# Mutating a nanobody against a response regulator receiver domain

The target is a response regulator receiver domain-containing protein from Pseudomonadaceae, and the binder is a nanobody. Every structure and every effect on binding here is computed rather than measured.

Target sequence: MNKILLIDDDEDILVELQESMMLLGFVCRCASNAKLALIELDRNPDIALIISDLRMPDQSGLRLLQILNERYTEGHRIPIIITSGHADMDDVITLFRNGAADFLPKPIHYEHLVEQLKRFFPEHQMG

Starting nanobody: QVQLVESGGGLVQPGRSLRLSCAASGYDISLYAVAWYRQAPGKQRELVASISSGGITLYADSVKGRFTISRDNGKNTVYLQMNSLKPEDTAVYYCNVEGRGYWGQGTQVTVSS

Numbering runs sequentially along each chain, with no antibody scheme. In the starting model, the nanobody's CDR2 lies over a hydrophobic patch: Leu58 rests on target Met89, Val92, Ile93 and Phe96, while Ser52, Ser53 and Gly54 hydrogen-bond with target Ala101 and Asp102. CDR1 reaches target His76, Arg77, Pro79 and Phe120, and CDR3 meets target Arg77, Phe96 and Arg97. This design is our first lead, and all mutations are in the nanobody.

1. With L58W and G99L, how would the nanobody fare against the current lead? Result: likely far worse. The model cannot place this variant confidently. Leu58 already covers the hydrophobic patch, and the nanobody's Gly99, in CDR3, lies near target Asn69, Arg77 and Arg97. Extra bulk at either site could crowd the interface.

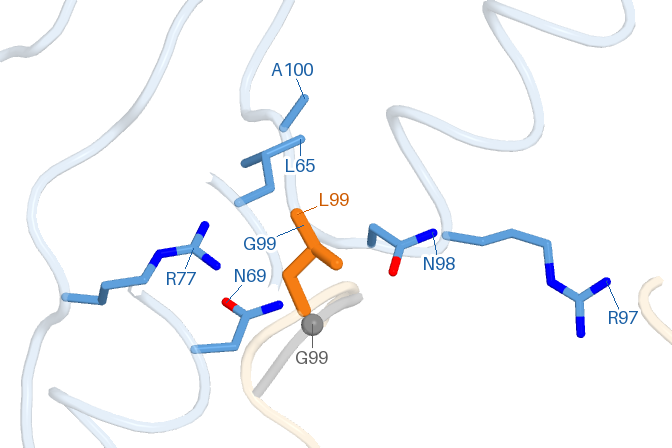
G99L overlaid on the earlier pose near target Asn69, Arg77 and Arg97, with the old side chain gray, the new one orange and target residues blue. In every panel, a dashed line is a polar contact in that particular model; some don't hold up in repeat predictions, and the text doesn't count them.

2. Is predicted binding lower or higher after Y27N and G99T? Result: much lower. No reliable pose emerges. Asparagine removes the CDR1 ring that leans on target His76, while threonine puts a branched side chain at position 99. Either could be responsible.

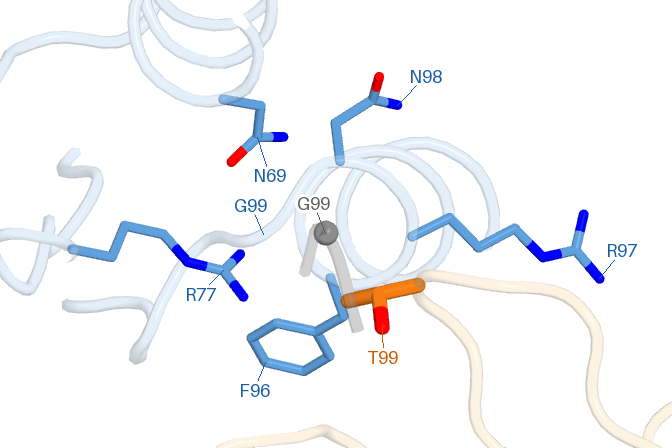
G99T beside target Asn69, Arg77 and Arg97.

3. Which way does computed binding move with G99E and R100K? Result: sharply downward. The placement is again uncertain. The nanobody's Arg100 hydrogen-bonds to the backbone of target Tyr72 and Gly75, which lysine may not reproduce. Glutamate might seem suited to the nearby target arginines, but it also needs more room than glycine.

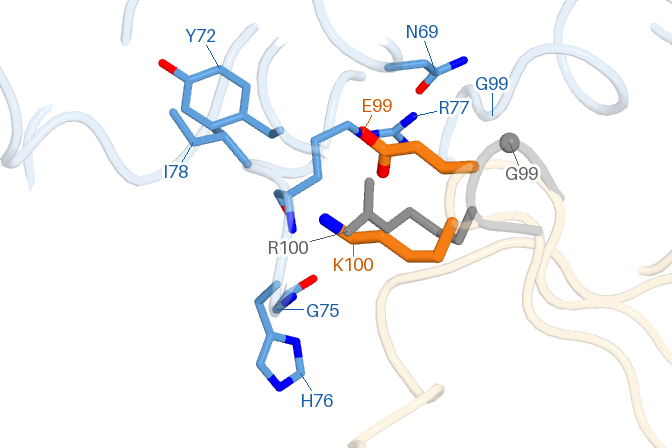
G99E and R100K overlaid on the earlier pose near target Asn69, Gly75 and Arg77.

4. Would a variant with L58I and Y102D be preferred over the current lead? Result: yes, it is predicted to bind better. Ile58 covers the same hydrophobic residues as leucine, perhaps with a snugger shape. In CDR3, aspartate replaces a tyrosine that only grazed the target, and finds no steady partner. The nanobody's Leu47 now meets target Ile93, and CDR1 trades its His76 contacts for packing on Arg77. Neither mutation can take sole credit, and both carry forward.

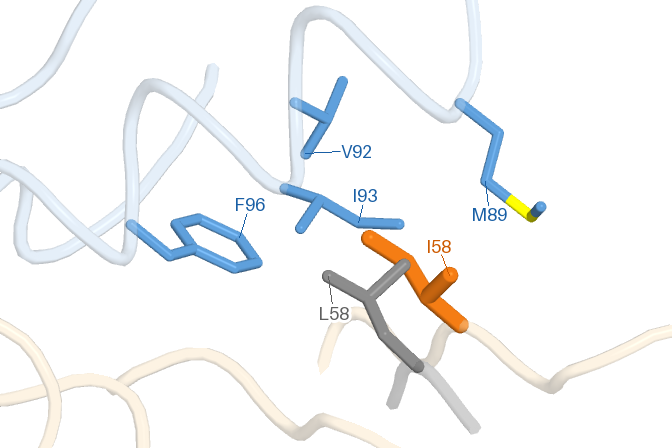
L58I against target Met89, Val92, Ile93 and Phe96.

5. How would S53E and G99H fare against the current lead? Result: likely far worse. The model finds no convincing pose. In the lead, Ser53 hydrogen-bonds with target Ala101 and Arg119, and the nanobody's Gly99 backbone bonds with target Asn69 and Arg97. Such close approaches may not accommodate larger residues.

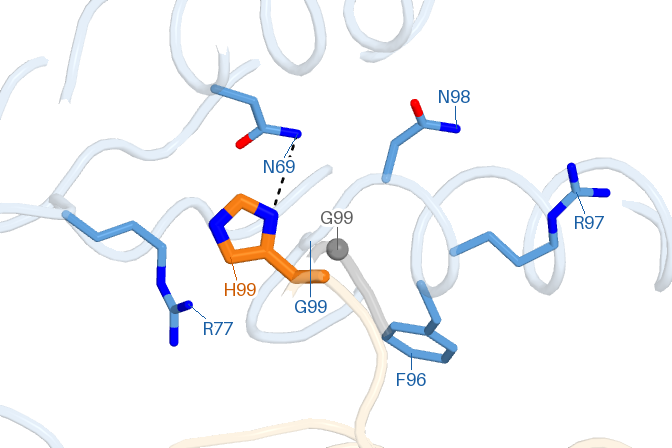
G99H near target Asn69, Arg77 and Arg97.

6. Does predicted binding rise or fall after Y32Q and S52R? Result: it falls steeply. There is no dependable pose to inspect. Glutamine removes the CDR1 ring lying on target Arg77. Arginine could pair with target Asp102, but may be too long for the spot where Ser52 bonds to that residue and touches Phe96.

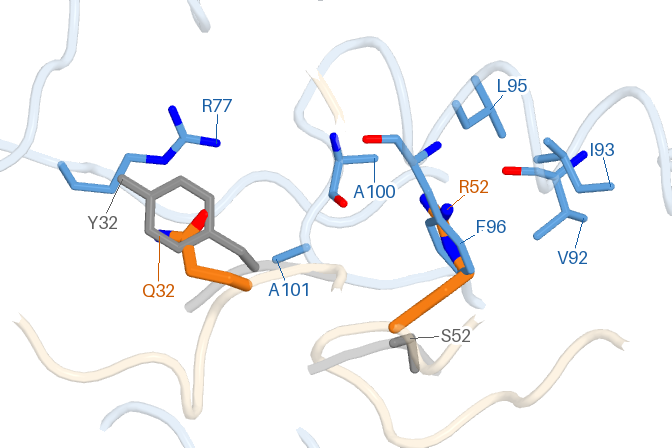
S52R and Y32Q overlaid on the earlier pose near target Arg77, Phe96 and Ala101.

7. Where do L31I and E98F take computed binding? Result: downward. The nanobody docks differently. Glu98 lay against target Phe96 and Arg97, whereas Phe98 meets Val92, Phe96, Ala101 and Phe103. Ile31 leaves target Arg77 for Gln116 and Arg119, keeping Phe120. The new ring finds hydrophobic company, but apparently in a less favorable arrangement.

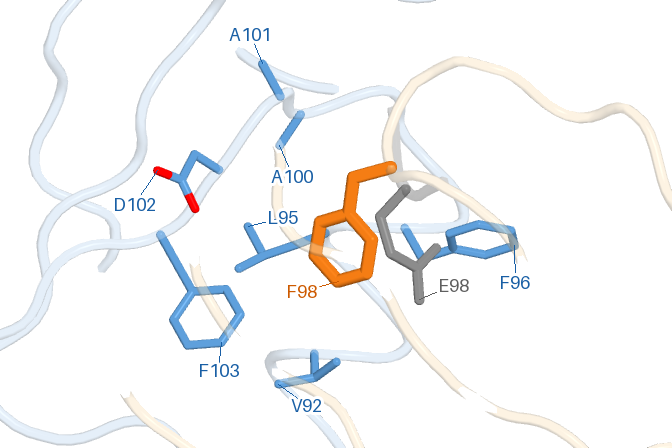
E98F near target Val92, Phe96 and Phe103, with the old binder overlaid on the new pose.

8. Would I56L with Y59D be preferred over the current lead? Result: yes, the model expects better binding. Leu56 touches target Phe103 as isoleucine did, and Asp59 only brushes target Met89, where tyrosine had no steady contact. These contacts do not explain the gain. Both CDR2 mutations join the lead.

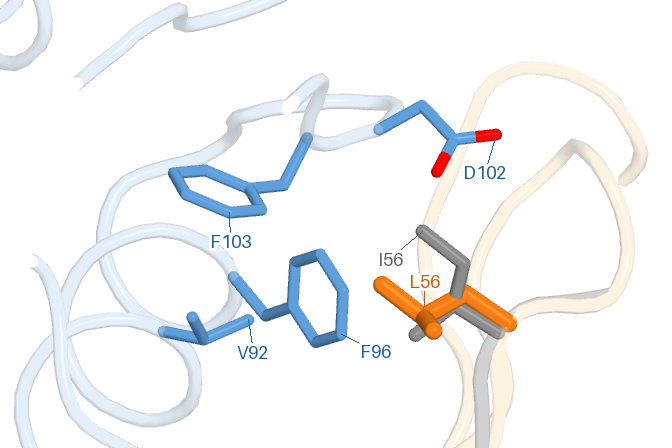
I56L beside target Val92, Phe96 and Phe103.

9. How would a nanobody carrying L31F, Y32V and R100P compare with the current lead? Result: likely far worse. Phe31 keeps target Phe120 but loses Arg77, which the shorter Val32 hardly reaches. Pro100 picks up Arg77, while framework Tyr37 loses target Arg97. Proline may be a poor substitute for CDR1's hold on that arginine.

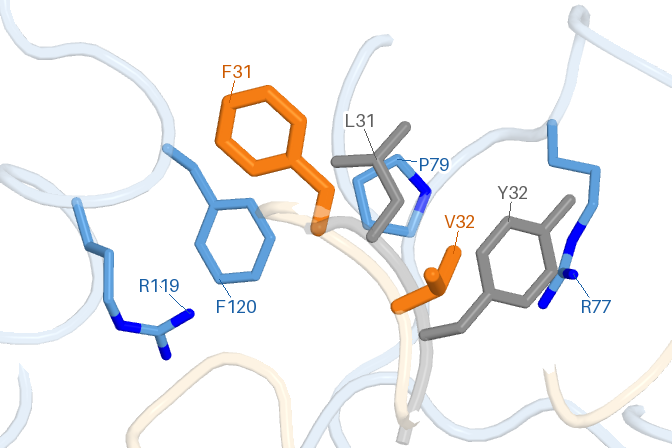
L31F and Y32V near target Arg77, Pro79 and Phe120.

10. Is predicted binding lower or higher after V34M and D102Y? Result: much lower. Position 34, in CDR1, has no steady target contact with either side chain, and the restored Tyr102 merely skims target Gly75. Despite new hydrogen bonds elsewhere, the nanobody's Leu31 and Tyr32 stop packing on target Arg77, and Tyr37 slips off Arg97. The cost seems indirect.

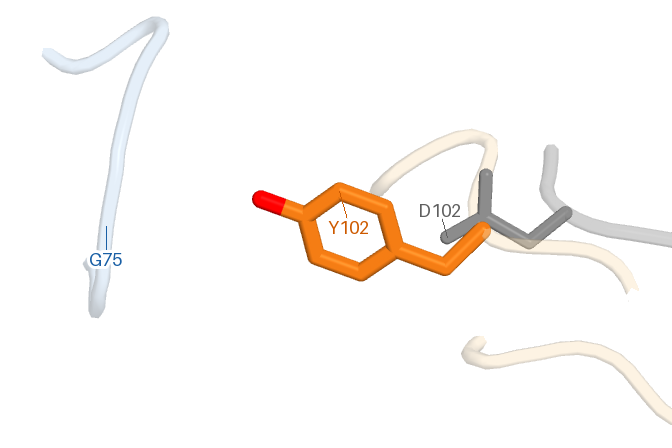
D102Y near target Gly75.

11. Which way does computed binding move with Y27F, V34M and D102Y? Result: upward. Where Tyr27 had no steady partner, Phe27 settles against target Glu74. The nanobody's Val2, Tyr32 and Tyr102 gather there too, with both tyrosines donating hydrogen bonds, while Met34 stays out of contact. Only Y27F separates this variant from the previous one, so it makes the difference in this background. Dropping the hydroxyl may let the cluster close. All three mutations carry forward.

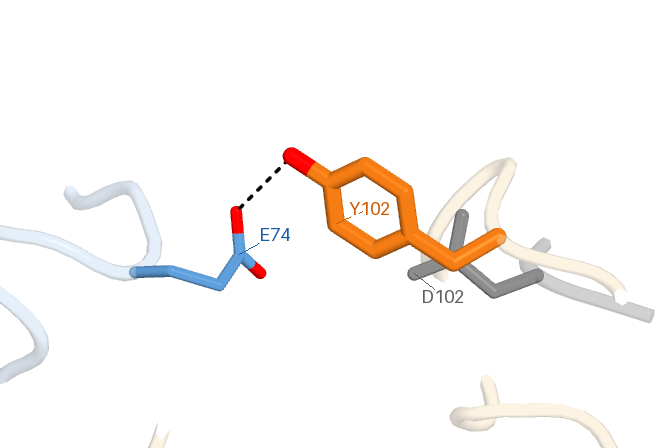
D102Y beside target Glu74.

12. Would G54P with L56F be preferred over the current lead? Result: no, the lead is predicted to bind far better. The variant has no trustworthy pose. Gly54's backbone hydrogen-bonds to target Asp102, and proline lacks the amide hydrogen to donate. Phenylalanine also adds bulk where Leu56 now only brushes target Phe96 and Phe103.

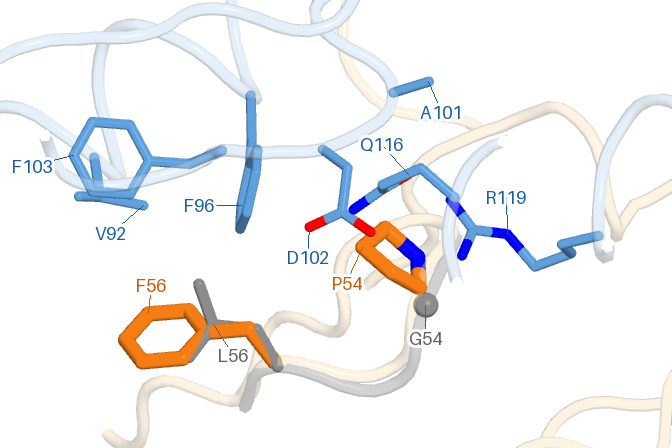
L56F and G54P overlaid on the earlier pose near target Phe96, Asp102 and Phe103.

13. How would Y32G, S50G and G99K fare against the current lead? Result: likely far worse. The model cannot settle on a pose. Glycine strips away the Tyr32 side chain that holds target Glu74 and Arg77, and trims Ser50 beside target Phe96. Lysine at position 99 brings bulk and positive charge near target arginines.

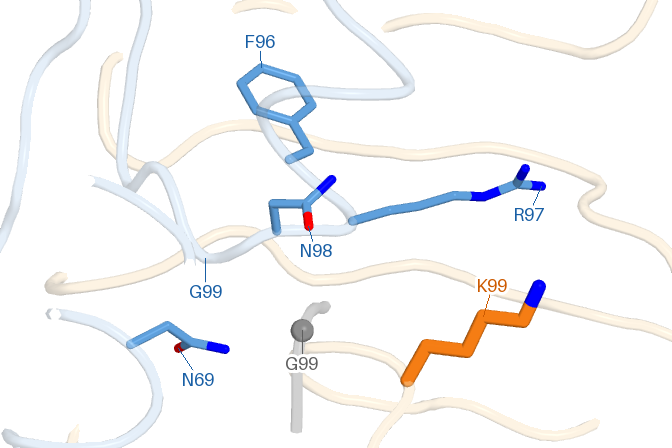
G99K overlaid on the earlier pose near target Asn69, Phe96 and Arg97.

14. Does predicted binding rise or fall after S30Y and G99Y? Result: it falls a long way. Like serine, Tyr30 barely reaches the target. Tyr99 presses against target Asn69, Arg77, Asn98 and Gly99, but glycine's backbone bond to Asn69 is gone. The nanobody's Val2 and Phe27 also leave target Glu74, suggesting that the added bulk unseats that cluster.

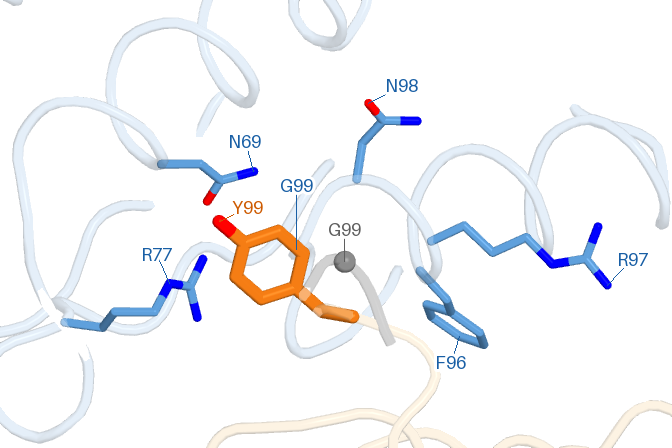
G99Y among target Asn69, Arg77 and Asn98.

15. Where do G99P and R100E take computed binding? Result: steeply downward. Pro99 touches target Asn69 without glycine's hydrogen bond. Reversing the charge at position 100 removes possible repulsion from target Arg77, but sacrifices Arg100's salt bridge with Glu74 and its bond to the Asn69 backbone. The nanobody's Phe27 loses Glu74 too, so the trade looks unfavorable.

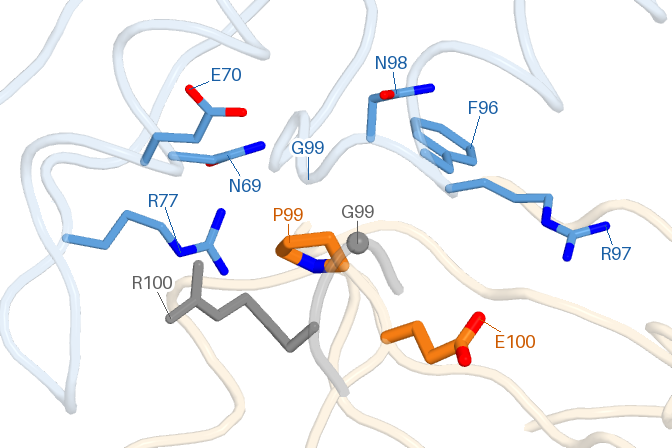
G99P and R100E near target Asn69, Arg77 and Arg97.

16. Would Y32F, A33G and S52N be preferred over the current lead? Result: no, the lead is expected to bind much better. The variant's placement is unreliable. Each mutation is modest, yet each disturbs a contact: Tyr32's hydroxyl bonds to target Glu74, Ala33's methyl rests on Phe96, and Ser52 bonds to Asp102.

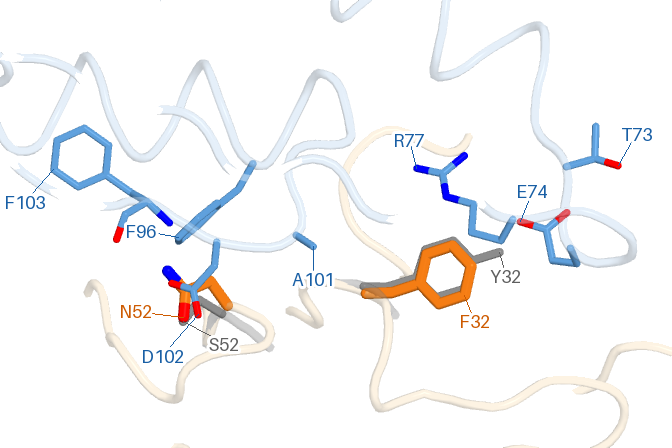
S52N and Y32F overlaid on the earlier pose near target Glu74, Phe96 and Asp102.

17. How would F27Y and Y102I compare with the current lead? Result: likely far worse. Tyr27 leaves target Glu74 and only grazes Gly75, while Ile102 loses tyrosine's packing and hydrogen bond. The nanobody's Val2 contact and Tyr32 bond to Glu74 vanish as well, suggesting that these residues support one another.

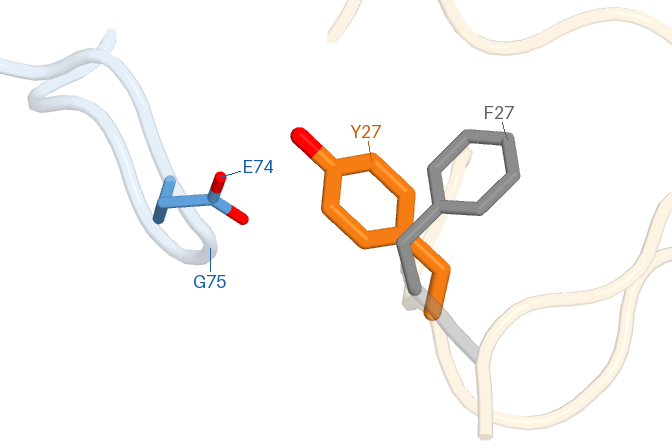
F27Y near target Glu74 and Gly75.

The best design overall is variant 11, with a confidently modelled interface and far better predicted binding than the start. It carries Y27F, V34M, I56L, L58I and Y59D, with position 102 back to tyrosine.

Final nanobody: QVQLVESGGGLVQPGRSLRLSCAASGFDISLYAMAWYRQAPGKQRELVASISSGGLTIDADSVKGRFTISRDNGKNTVYLQMNSLKPEDTAVYYCNVEGRGYWGQGTQVTVSS

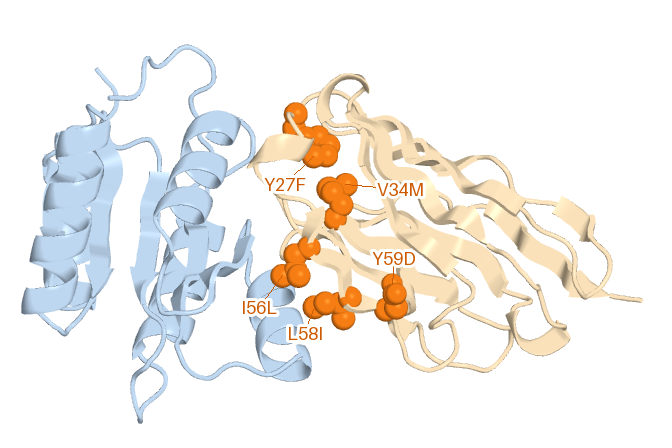
The final complex, with the target pale blue, the binder pale orange and side chains that differ from the start as orange spheres.

What does this target want? The predictions favor aliphatic side chains at nanobody positions 47 and 58 over the helical patch from target Met89 to Phe96, with Ala33 and Glu98 also resting on Phe96. They favor small residues at 52 to 54 for hydrogen bonds with target Ala101, Asp102 and Arg119. Around target Glu74, they favor Phe27 for packing, Tyr32 and Tyr102 as aromatic hydrogen-bond donors, and Arg100 for a salt bridge, with Leu31 and Tyr32 covering nearby Arg77.

The predictions argue against bulk at 52 to 54, a hydroxyl on the ring at 27 when Met34 and Tyr102 are present, and removing Tyr32. Most consistently, they favor leaving the nanobody's Gly99 alone: every variant replacing it is predicted to bind far worse, although each also carries another mutation.